The target is the HynD protein from Desulfovibrionaceae.

Target sequence: MCLATPCKIVEFEDDDVARVQVGDSETFIKCVVMLLPEKPAIGEYVLVHAGFAINVVEEEEARKTIALLEEMTELTGVKPVGNTAFDLSE

Starting nanobody, numbered sequentially along the chain: QVQLVESGGGLVQAGGSLRLSCAASGFTSDNYHDAWFRRAPGKEREFVAAIWKMGGETFYTDSVKGRFTISRDHAKNTVSLQMNSLRPEDTAVYYCATVNLDTFRIYWGQGTRVTVSA

Structure prediction before any mutation:
Amino acid sequence: MCLATPCKIVEFEDDDVARVQVGDSETFIKCVVMLLPEKPAIGEYVLVHAGFAINVVEEEEARKTIALLEEMTELTGVKPVGNTAFDLSE
Amino acid sequence: QVQLVESGGGLVQAGGSLRLSCAASGFTSDNYHDAWFRRAPGKEREFVAAIWKMGGETFYTDSVKGRFTISRDHAKNTVSLQMNSLRPEDTAVYYCATVNLDTFRIYWGQGTRVTVSA
Repeated sequence: MCLATPCKIVEFEDDDVARVQVGDSETFIKCVVMLLPEKPAIGEYVLVHAGFAINVVEEEEARKTIALLEEMTELTGVKPVGNTAFDLSE
Repeated sequence: QVQLVESGGGLVQAGGSLRLSCAASGFTSDNYHDAWFRRAPGKEREFVAAIWKMGGETFYTDSVKGRFTISRDHAKNTVSLQMNSLRPEDTAVYYCATVNLDTFRIYWGQGTRVTVSA
């Protein structure tokens, strides 16, 4: 089971498409936010699955998860990829 | 050019069933997800159900779980929404949507009206 890396919303390209930062990395991806019950705000964290934001994650929990994944990367030398939600969908 | 055409809407009594269909054409890529949304009178558009093209994984908004089923027929290039145990609060215009995951273009149908009477 792979953990999803929380992604921080940094901007919107339109009402339904967000640009998000994967964890604290230099990787930015796009995702569609239309599945969420309310439009998320810039600065909020989301879990991305197959190009869709599927959950909003509270900041404290997101930061803990990001820190854990960064620690695992330092220990293994393997960086999380942008769409880690693929690795967690079974 | 991508085109989505919904059908199957109508008037039904509470507790009844309807099956919506969405015929899609004009796609140039296999990397799409399909979804159904609805807009009730005086309300914002809300997500209902989605199906991933690869693997067929599905997602539903909580209010329809166990009652609605989304499915895709790749041979006919259609997406369907089976709606069972309908309630008056399901009354809305239902839209199908397709999201191209290479470009993040969102394509919408024109909608099909569903009315559920008490």

Every structure here is a computed model, and every binding outcome is a prediction rather than a measurement.

## Variant 1

Q: The starting nanobody is the first template. It has no reliable placement on the target, so its residues have no known partners. What happens with W52S and F59W in CDR2, plus F104Y and I106L in CDR3?

A: The variant ranks about level with the template and is not kept. Its placement is just as uncertain, and the substitutions could be individually neutral or could offset one another.

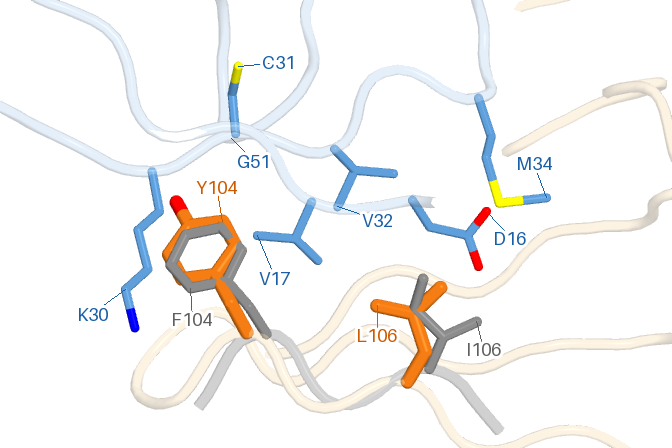
Binder F104Y and I106L near target D16, V17, K30 and M34, with old side chains in gray, new ones in orange and target residues in blue. These views use one predicted model apiece and draw its polar contacts as dashes; the text goes by what most predictions agree on, which may be fewer bonds.

## Variant 2

Q: W52K trades a large ring for a positive charge, and F104W enlarges a CDR3 aromatic. Neither old residue has dependable contacts. How does the pair fare?

A: It scores below the template. No settled binding arrangement emerges to show which substitution is responsible.

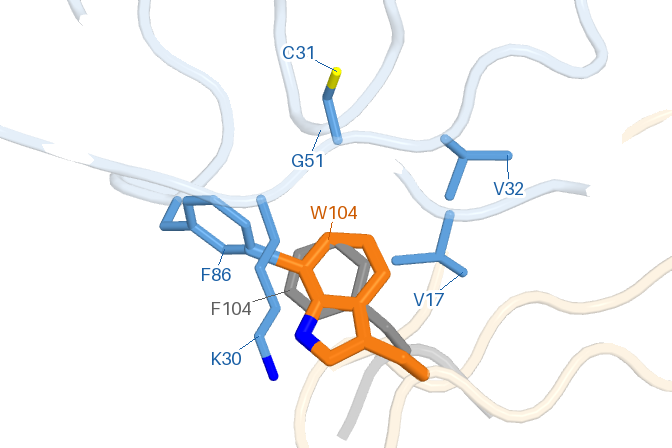
Binder F104W near target V17, K30, C31 and V32.

## Variant 3

Q: E57D shortens an acidic CDR2 side chain that has no established partner. Does one carbon matter?

A: The ranking is essentially unchanged, and the template stays. Keeping the charge may make this a mild change, although the binder's position remains unresolved.

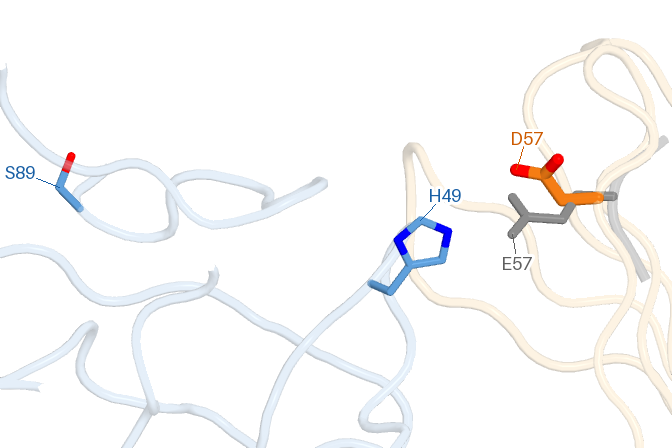
Binder E57D near target H49 and S89.

## Variant 4

Q: F59N, V99P, F104E and I106L alter four hydrophobic binder residues whose contacts are unknown. What is the effect?

A: This variant is predicted to bind worse, again without a clear placement. Two aromatics turn polar and proline constrains the CDR3 backbone, and either kind of change could be costly.

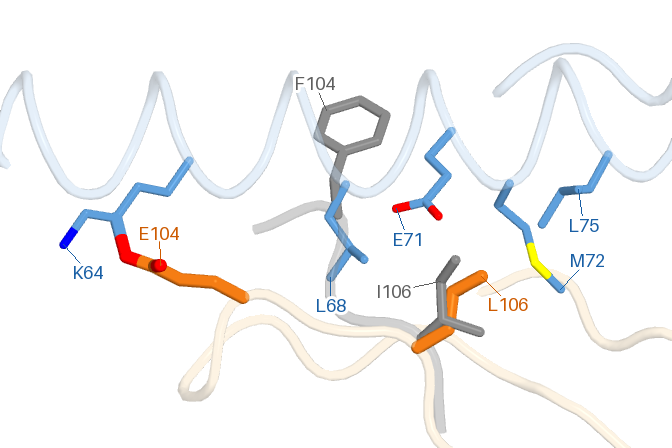
Binder F104E and I106L near target K64, L68, E71 and M72, with the old binder overlaid on the new pose.

## Variant 5

Q: F104I alone swaps a CDR3 ring with no assigned partner for a branched hydrophobic side chain. How does it compare?

A: It ranks worse. The model offers no trustworthy contacts, but the result suggests that hydrophobicity alone does not satisfy binder position 104.

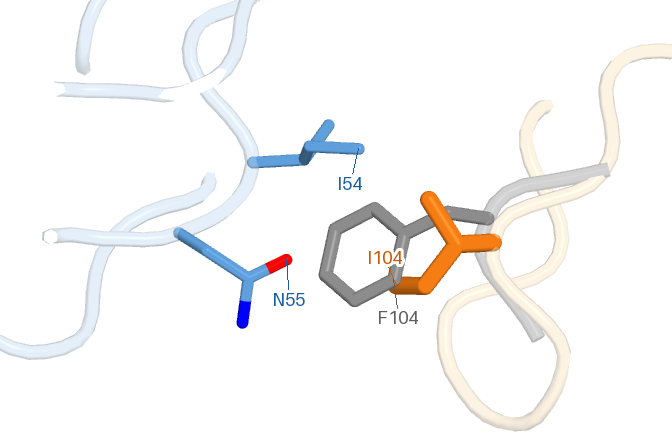
Binder F104I near target I54 and N55, with the old binder overlaid on the new pose.

## Variant 6

Q: F59V removes bulk from CDR2 while L101W adds bulk to CDR3, both at positions with undetermined contacts. What follows?

A: The variant is expected to be a weaker binder. Its docking is too uncertain to separate the two effects.

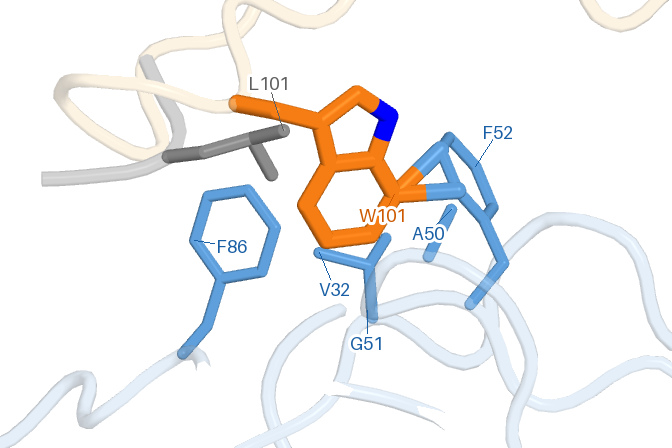
Binder L101W near target V32, A50, G51 and F52.

## Variant 7

Q: W52S, E57I, F104L and I106V remove two aromatics and a charge and trim an isoleucine, none with known partners. Where does this combination land?

A: It scores below the template, with no reliable contacts to explain why. Losing the ring at binder position 104 may contribute, as in variant 5.

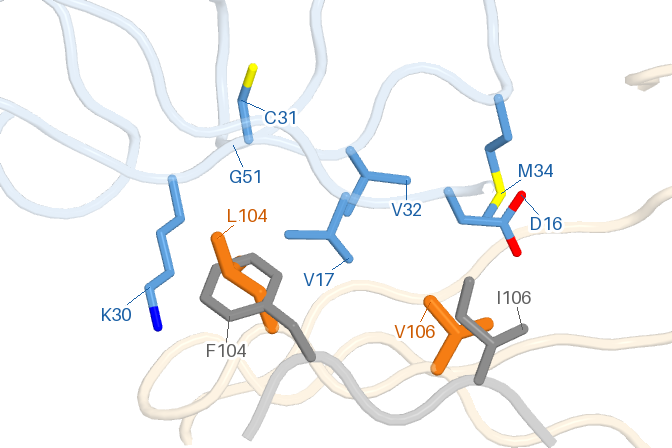
Binder F104L and I106V near target D16, V17, V32 and M34.

## Variant 8

Q: F59L, L101I and I106V keep three binder positions hydrophobic, while F104R introduces a positive charge. What the old residues touch is unclear. How does the model respond?

A: Predicted binding is worse, and the placement stays doubtful. This also fits a preference for binder F104, though four simultaneous substitutions cannot establish it.

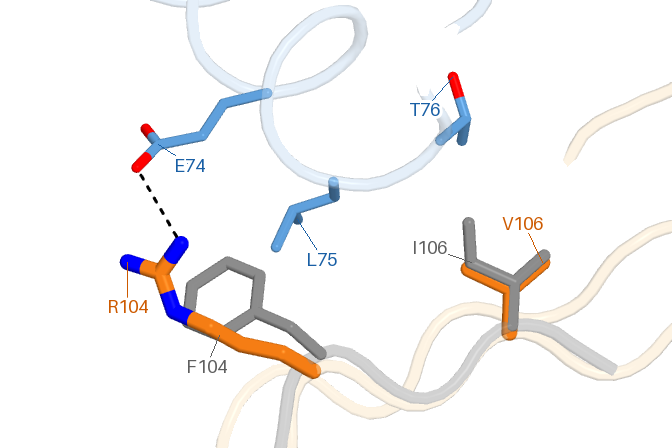
Binder F104R and I106V near target E74, L75 and T76, with the old binder overlaid on the new pose.

## Variant 9

Q: V99Q replaces a compact CDR3 residue of undefined contacts with a longer, polar one. What does that do?

A: The variant ranks worse. Binder position 99 may prefer a small nonpolar side chain, but there is no dependable complex to confirm this.

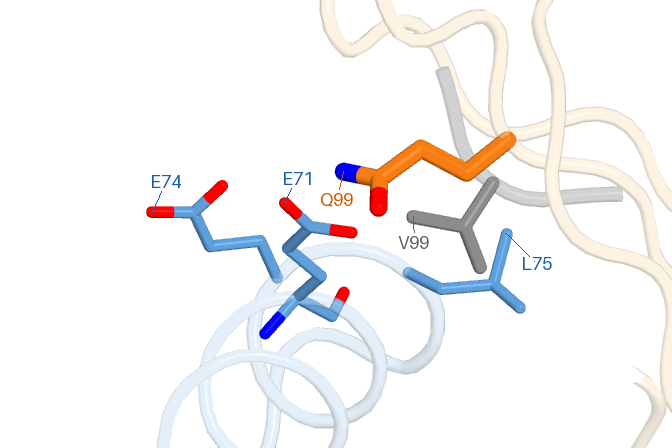
Binder V99Q near target E71, E74 and L75, with the old binder overlaid on the new pose.

## Variant 10

Q: W52T puts a small, branched, hydroxyl-bearing residue in place of the CDR2 tryptophan, which has no established contacts. What is the result?

A: The modelled interface improves, and this variant becomes the template. The nanobody now takes a defined position, with its T52 just grazing target A50. So light a contact suggests that the benefit comes mainly from removing a tryptophan that fits poorly.

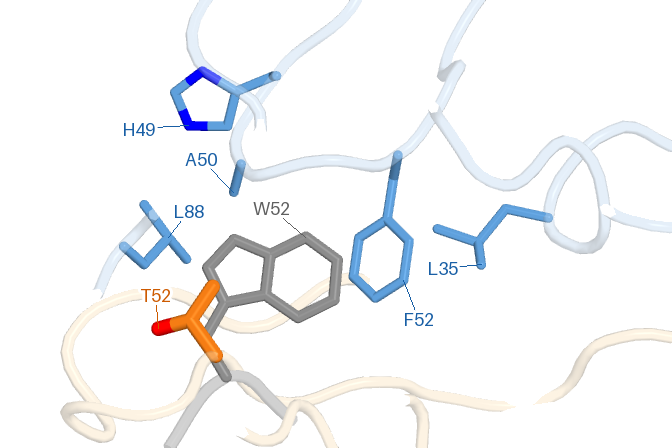
Binder W52T near target L35, H49, A50 and F52.

## Variant 11

Q: Binder A50 rests against target L35 and F52, and binder T52 brushes target A50. What do A50D and T52L do?

A: The variant scores below the template and loses its defined placement. Burying a carboxylate against two hydrophobic target side chains is a likely penalty, although the leucine may also contribute.

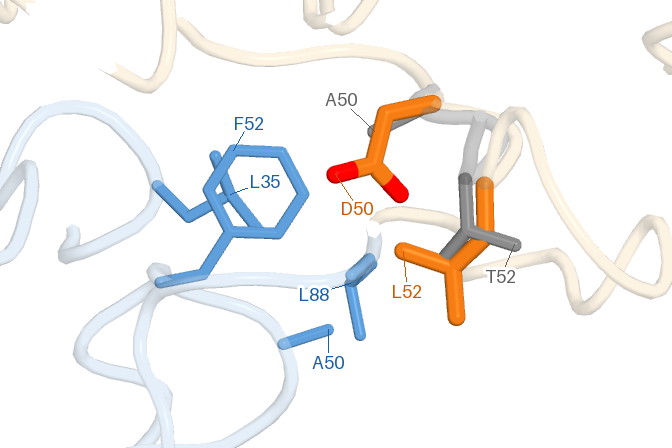
Binder A50D and T52L near target L35, A50 and F52, with the variant overlaid on the earlier design's pose.

## Variant 12

Q: A50I enlarges the binder residue lying against target L35 and F52. K53S removes a CDR2 charge that has no consistent target partner. How do they fare together?

A: The variant ranks far better and becomes the template. Binder I50 meets the same two target residues, while S53 makes no lasting contact. Binder T52 now leans on target F52, binder F59 leaves target L35, and binder F104 leaves target F86.

Isoleucine may fill the hydrophobic patch more fully in this setting, or serine may help the loop settle. The two effects are not separated.

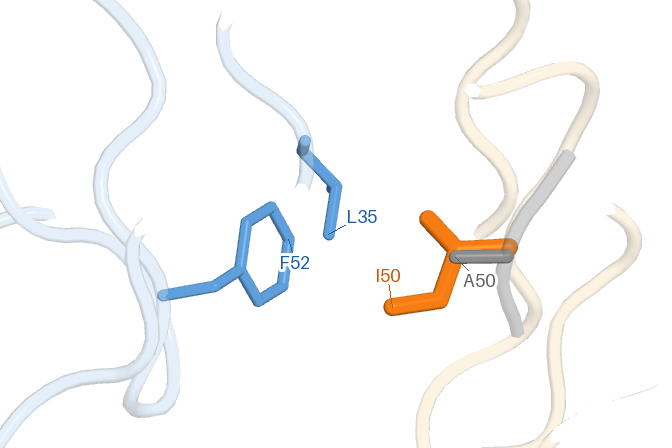
Binder A50I near target L35 and F52.

## Variant 13

Q: Binder H33 hydrogen-bonds to the backbone of target A50 and lies against target F52. Binder F59 contacts target H49 and F52, binder V99 skims target V32 and M34, and binder F104 sits on target V17, K30 and C31. What comes of H33V, F59H, V99I and F104Y?

A: The modelled interface deteriorates sharply, and the binder can no longer be placed reliably. Valine cannot supply the histidine's hydrogen bond, and two packing rings become more polar. Any of these could matter.

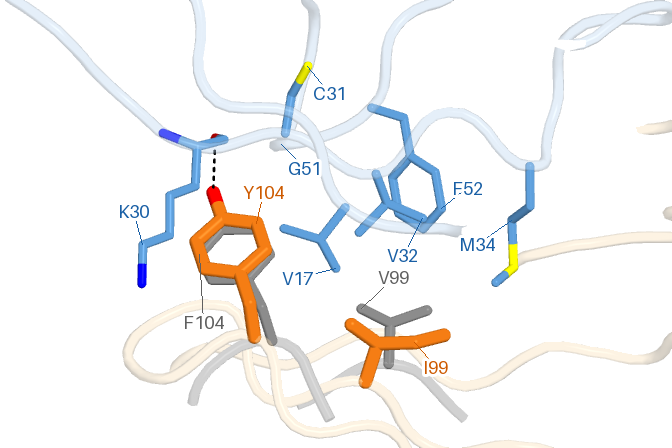
Binder F104Y and V99I near target V17, K30, C31, V32 and M34.

## Variant 14

Q: Binder T52 touches target F52, binder E57 hydrogen-bonds to target H49, and binder F59 contacts both. Binder I106 lies against target D16 and M34. How do T52V, E57K, F59H and I106E compare with the template?

A: The variant is expected to be a much weaker binder and has no clear docking position. E57K reverses the charge of a hydrogen-bonding residue, while I106E would put an acid beside target D16. Both are plausible causes, but neither is tested alone.

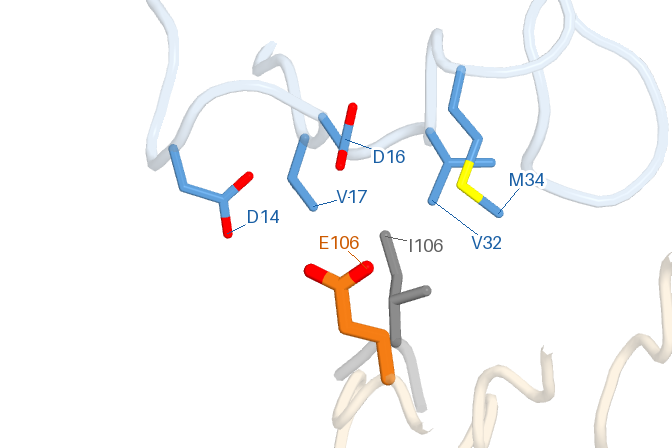
Binder I106E near target D14, D16 and M34, with the variant overlaid on the earlier design's pose.

## Variant 15

Q: H33L replaces only the CDR1 histidine that bonds to the backbone of target A50 and contacts target F52. What does leucine do there?

A: It is predicted to bind worse, so the template keeps H33. Binder L33 still meets target F52 but cannot form the hydrogen bond. Binder L101 gains contact with target G51, while binder T52 loses target F52. With these neighbours, the new packing apparently fails to repay the losses.

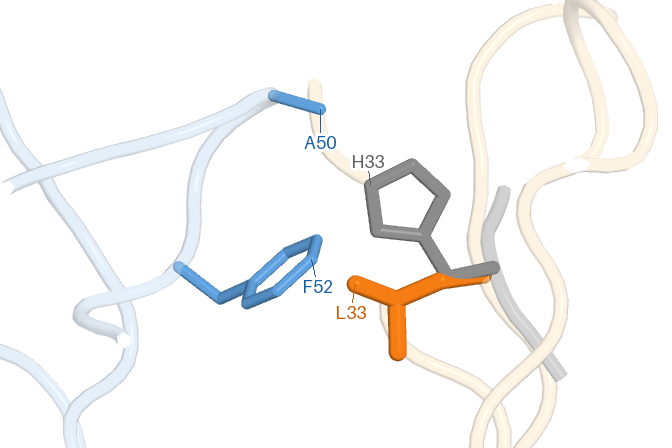
Binder H33L near target A50 and F52.

## Variant 16

Q: Binder I50 contacts target L35 and F52, binder E57 bonds to target H49, binder L101 only grazes target A50, and binder R105 has no regular partner. What happens with I50A, E57D, L101M and R105T?

A: The variant scores about the same, and the template is retained. Binder A50 keeps only target F52, binder D57 preserves the hydrogen bond, and binder M101 settles against target G51. Binder T105 stays unengaged. Elsewhere, binder H33 adds packing against target A50, and binder F59 reaches target I54. These additions may balance the smaller side chain at binder position 50.

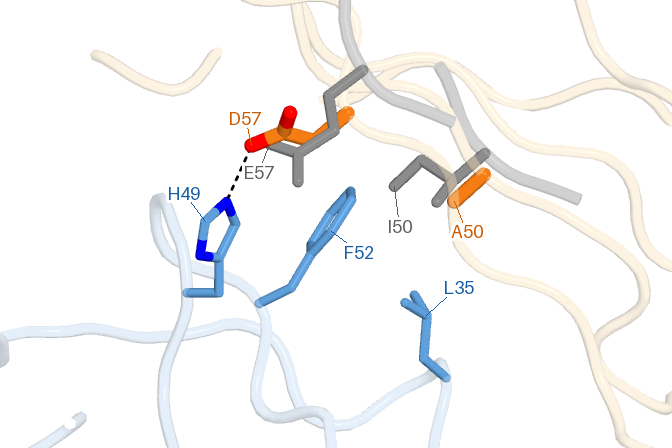
Binder I50A and E57D near target L35, H49 and F52.

## Variant 17

Q: Binder H33, I50 and T52 all touch target F52, with I50 also on target L35. Target A50 receives a backbone hydrogen bond from binder H33 and a light touch from binder L101. What is the effect of H33L, I50A, T52Y and L101M?

A: This variant scores above the template and replaces it. Binder L33 spans target L35 and F52, and binder A50 touches target L35. Binder Y52 covers target A50 and F52, while binder M101 extends across target V32, G51 and F52. Binder F59 gives up target H49 for target L35 and I54.

A broader nonpolar enclosure around target F52 may now outweigh the missing hydrogen bond. H33L alone ranks worse, and I50A and L101M also appear in a neutral combination, so the substitutions probably depend on one another.

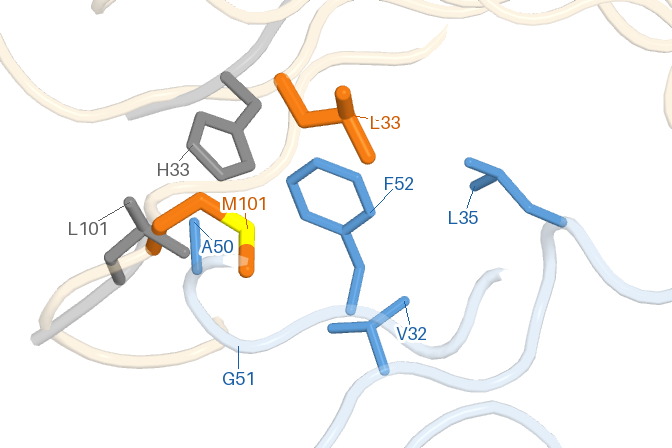
Binder H33L and L101M near target V32, L35, A50, G51 and F52.

## Variant 18

Q: M54I exchanges a flexible CDR2 residue with no persistent target contact for a branched one. How does it rank?

A: It ranks alongside the template and is not adopted. The isoleucine does not engage the target either, which probably explains the lack of effect.

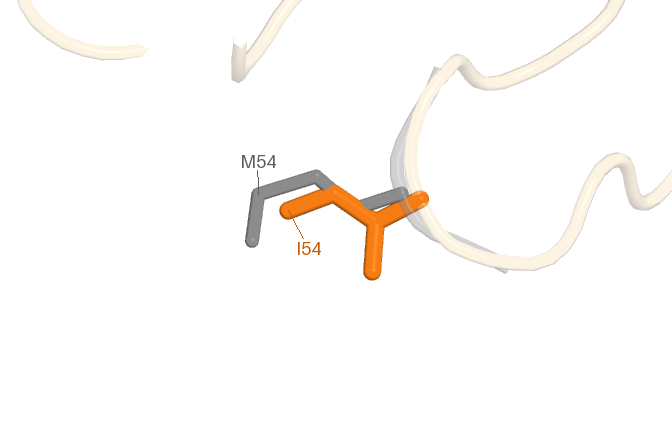
Binder M54I, with no target residue close enough to be drawn.

## Variant 19

Q: Binder Y52 lies against target A50 and F52. Y52F keeps its ring and removes its hydroxyl. What does the model predict?

A: The variant is predicted to bind far worse, and the template keeps its tyrosine. Phenylalanine touches the same two target residues, so the contacts do not explain the drop. The hydroxyl might help orient the ring or suit a partly exposed position, but no hydrogen bond to the target is identified for it.

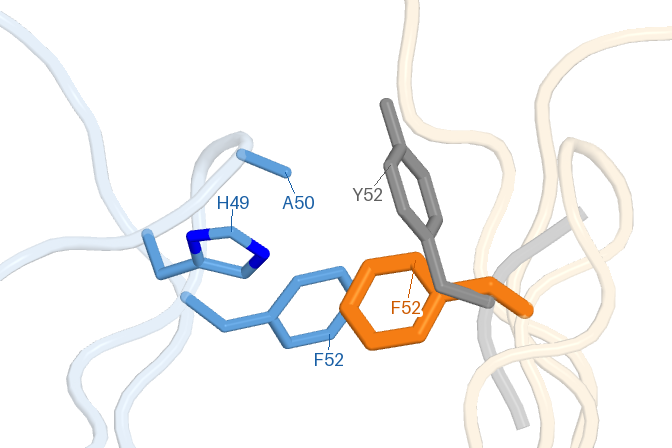
Binder Y52F near target H49, A50 and F52.

## What the predictions favor

The best design is variant 17, which ranks far better than the starting nanobody and differs from it by H33L, W52Y, K53S and L101M.

Its sequence: QVQLVESGGGLVQAGGSLRLSCAASGFTSDNYLDAWFRRAPGKEREFVAAIYSMGGETFYTDSVKGRFTISRDHAKNTVSLQMNSLRPEDTAVYYCATVNMDTFRIYWGQGTRVTVSA

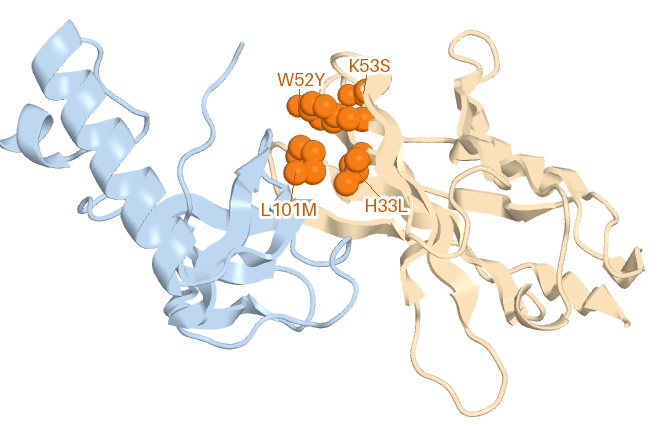
The whole final complex, with the target in pale blue, the binder in pale orange and side chains that differ from the start as orange spheres.

The interface is modelled with moderate confidence and is largely hydrophobic. The predictions favor surrounding target F52 with binder L33, Y52, F59 and M101, while binder L33, F47, A50 and F59 cover target L35. Tyrosine is strongly preferred to phenylalanine at binder position 52. Position 33 depends on its neighbours, since histidine ranks above leucine when the binder carries I50, T52 and L101.

Nearby, target M34 takes nonpolar packing from binder V99 and I106 and from framework residues F37 and W108. Binder F104 lays its ring along target K30, C31 and V32. Two polar links complete the site: a hydrogen bond from the acidic binder E57 to target H49, and a salt bridge from binder R45 to target D16.

Single substitutions in the binder argue against tryptophan or phenylalanine at 52 and, in the poorly placed starting design, against glutamine at 99 and isoleucine at 104. Less directly, the combinations suggest avoiding charges at packing positions 50, 104 and 106, polar replacements for F59, and charge reversal at 57.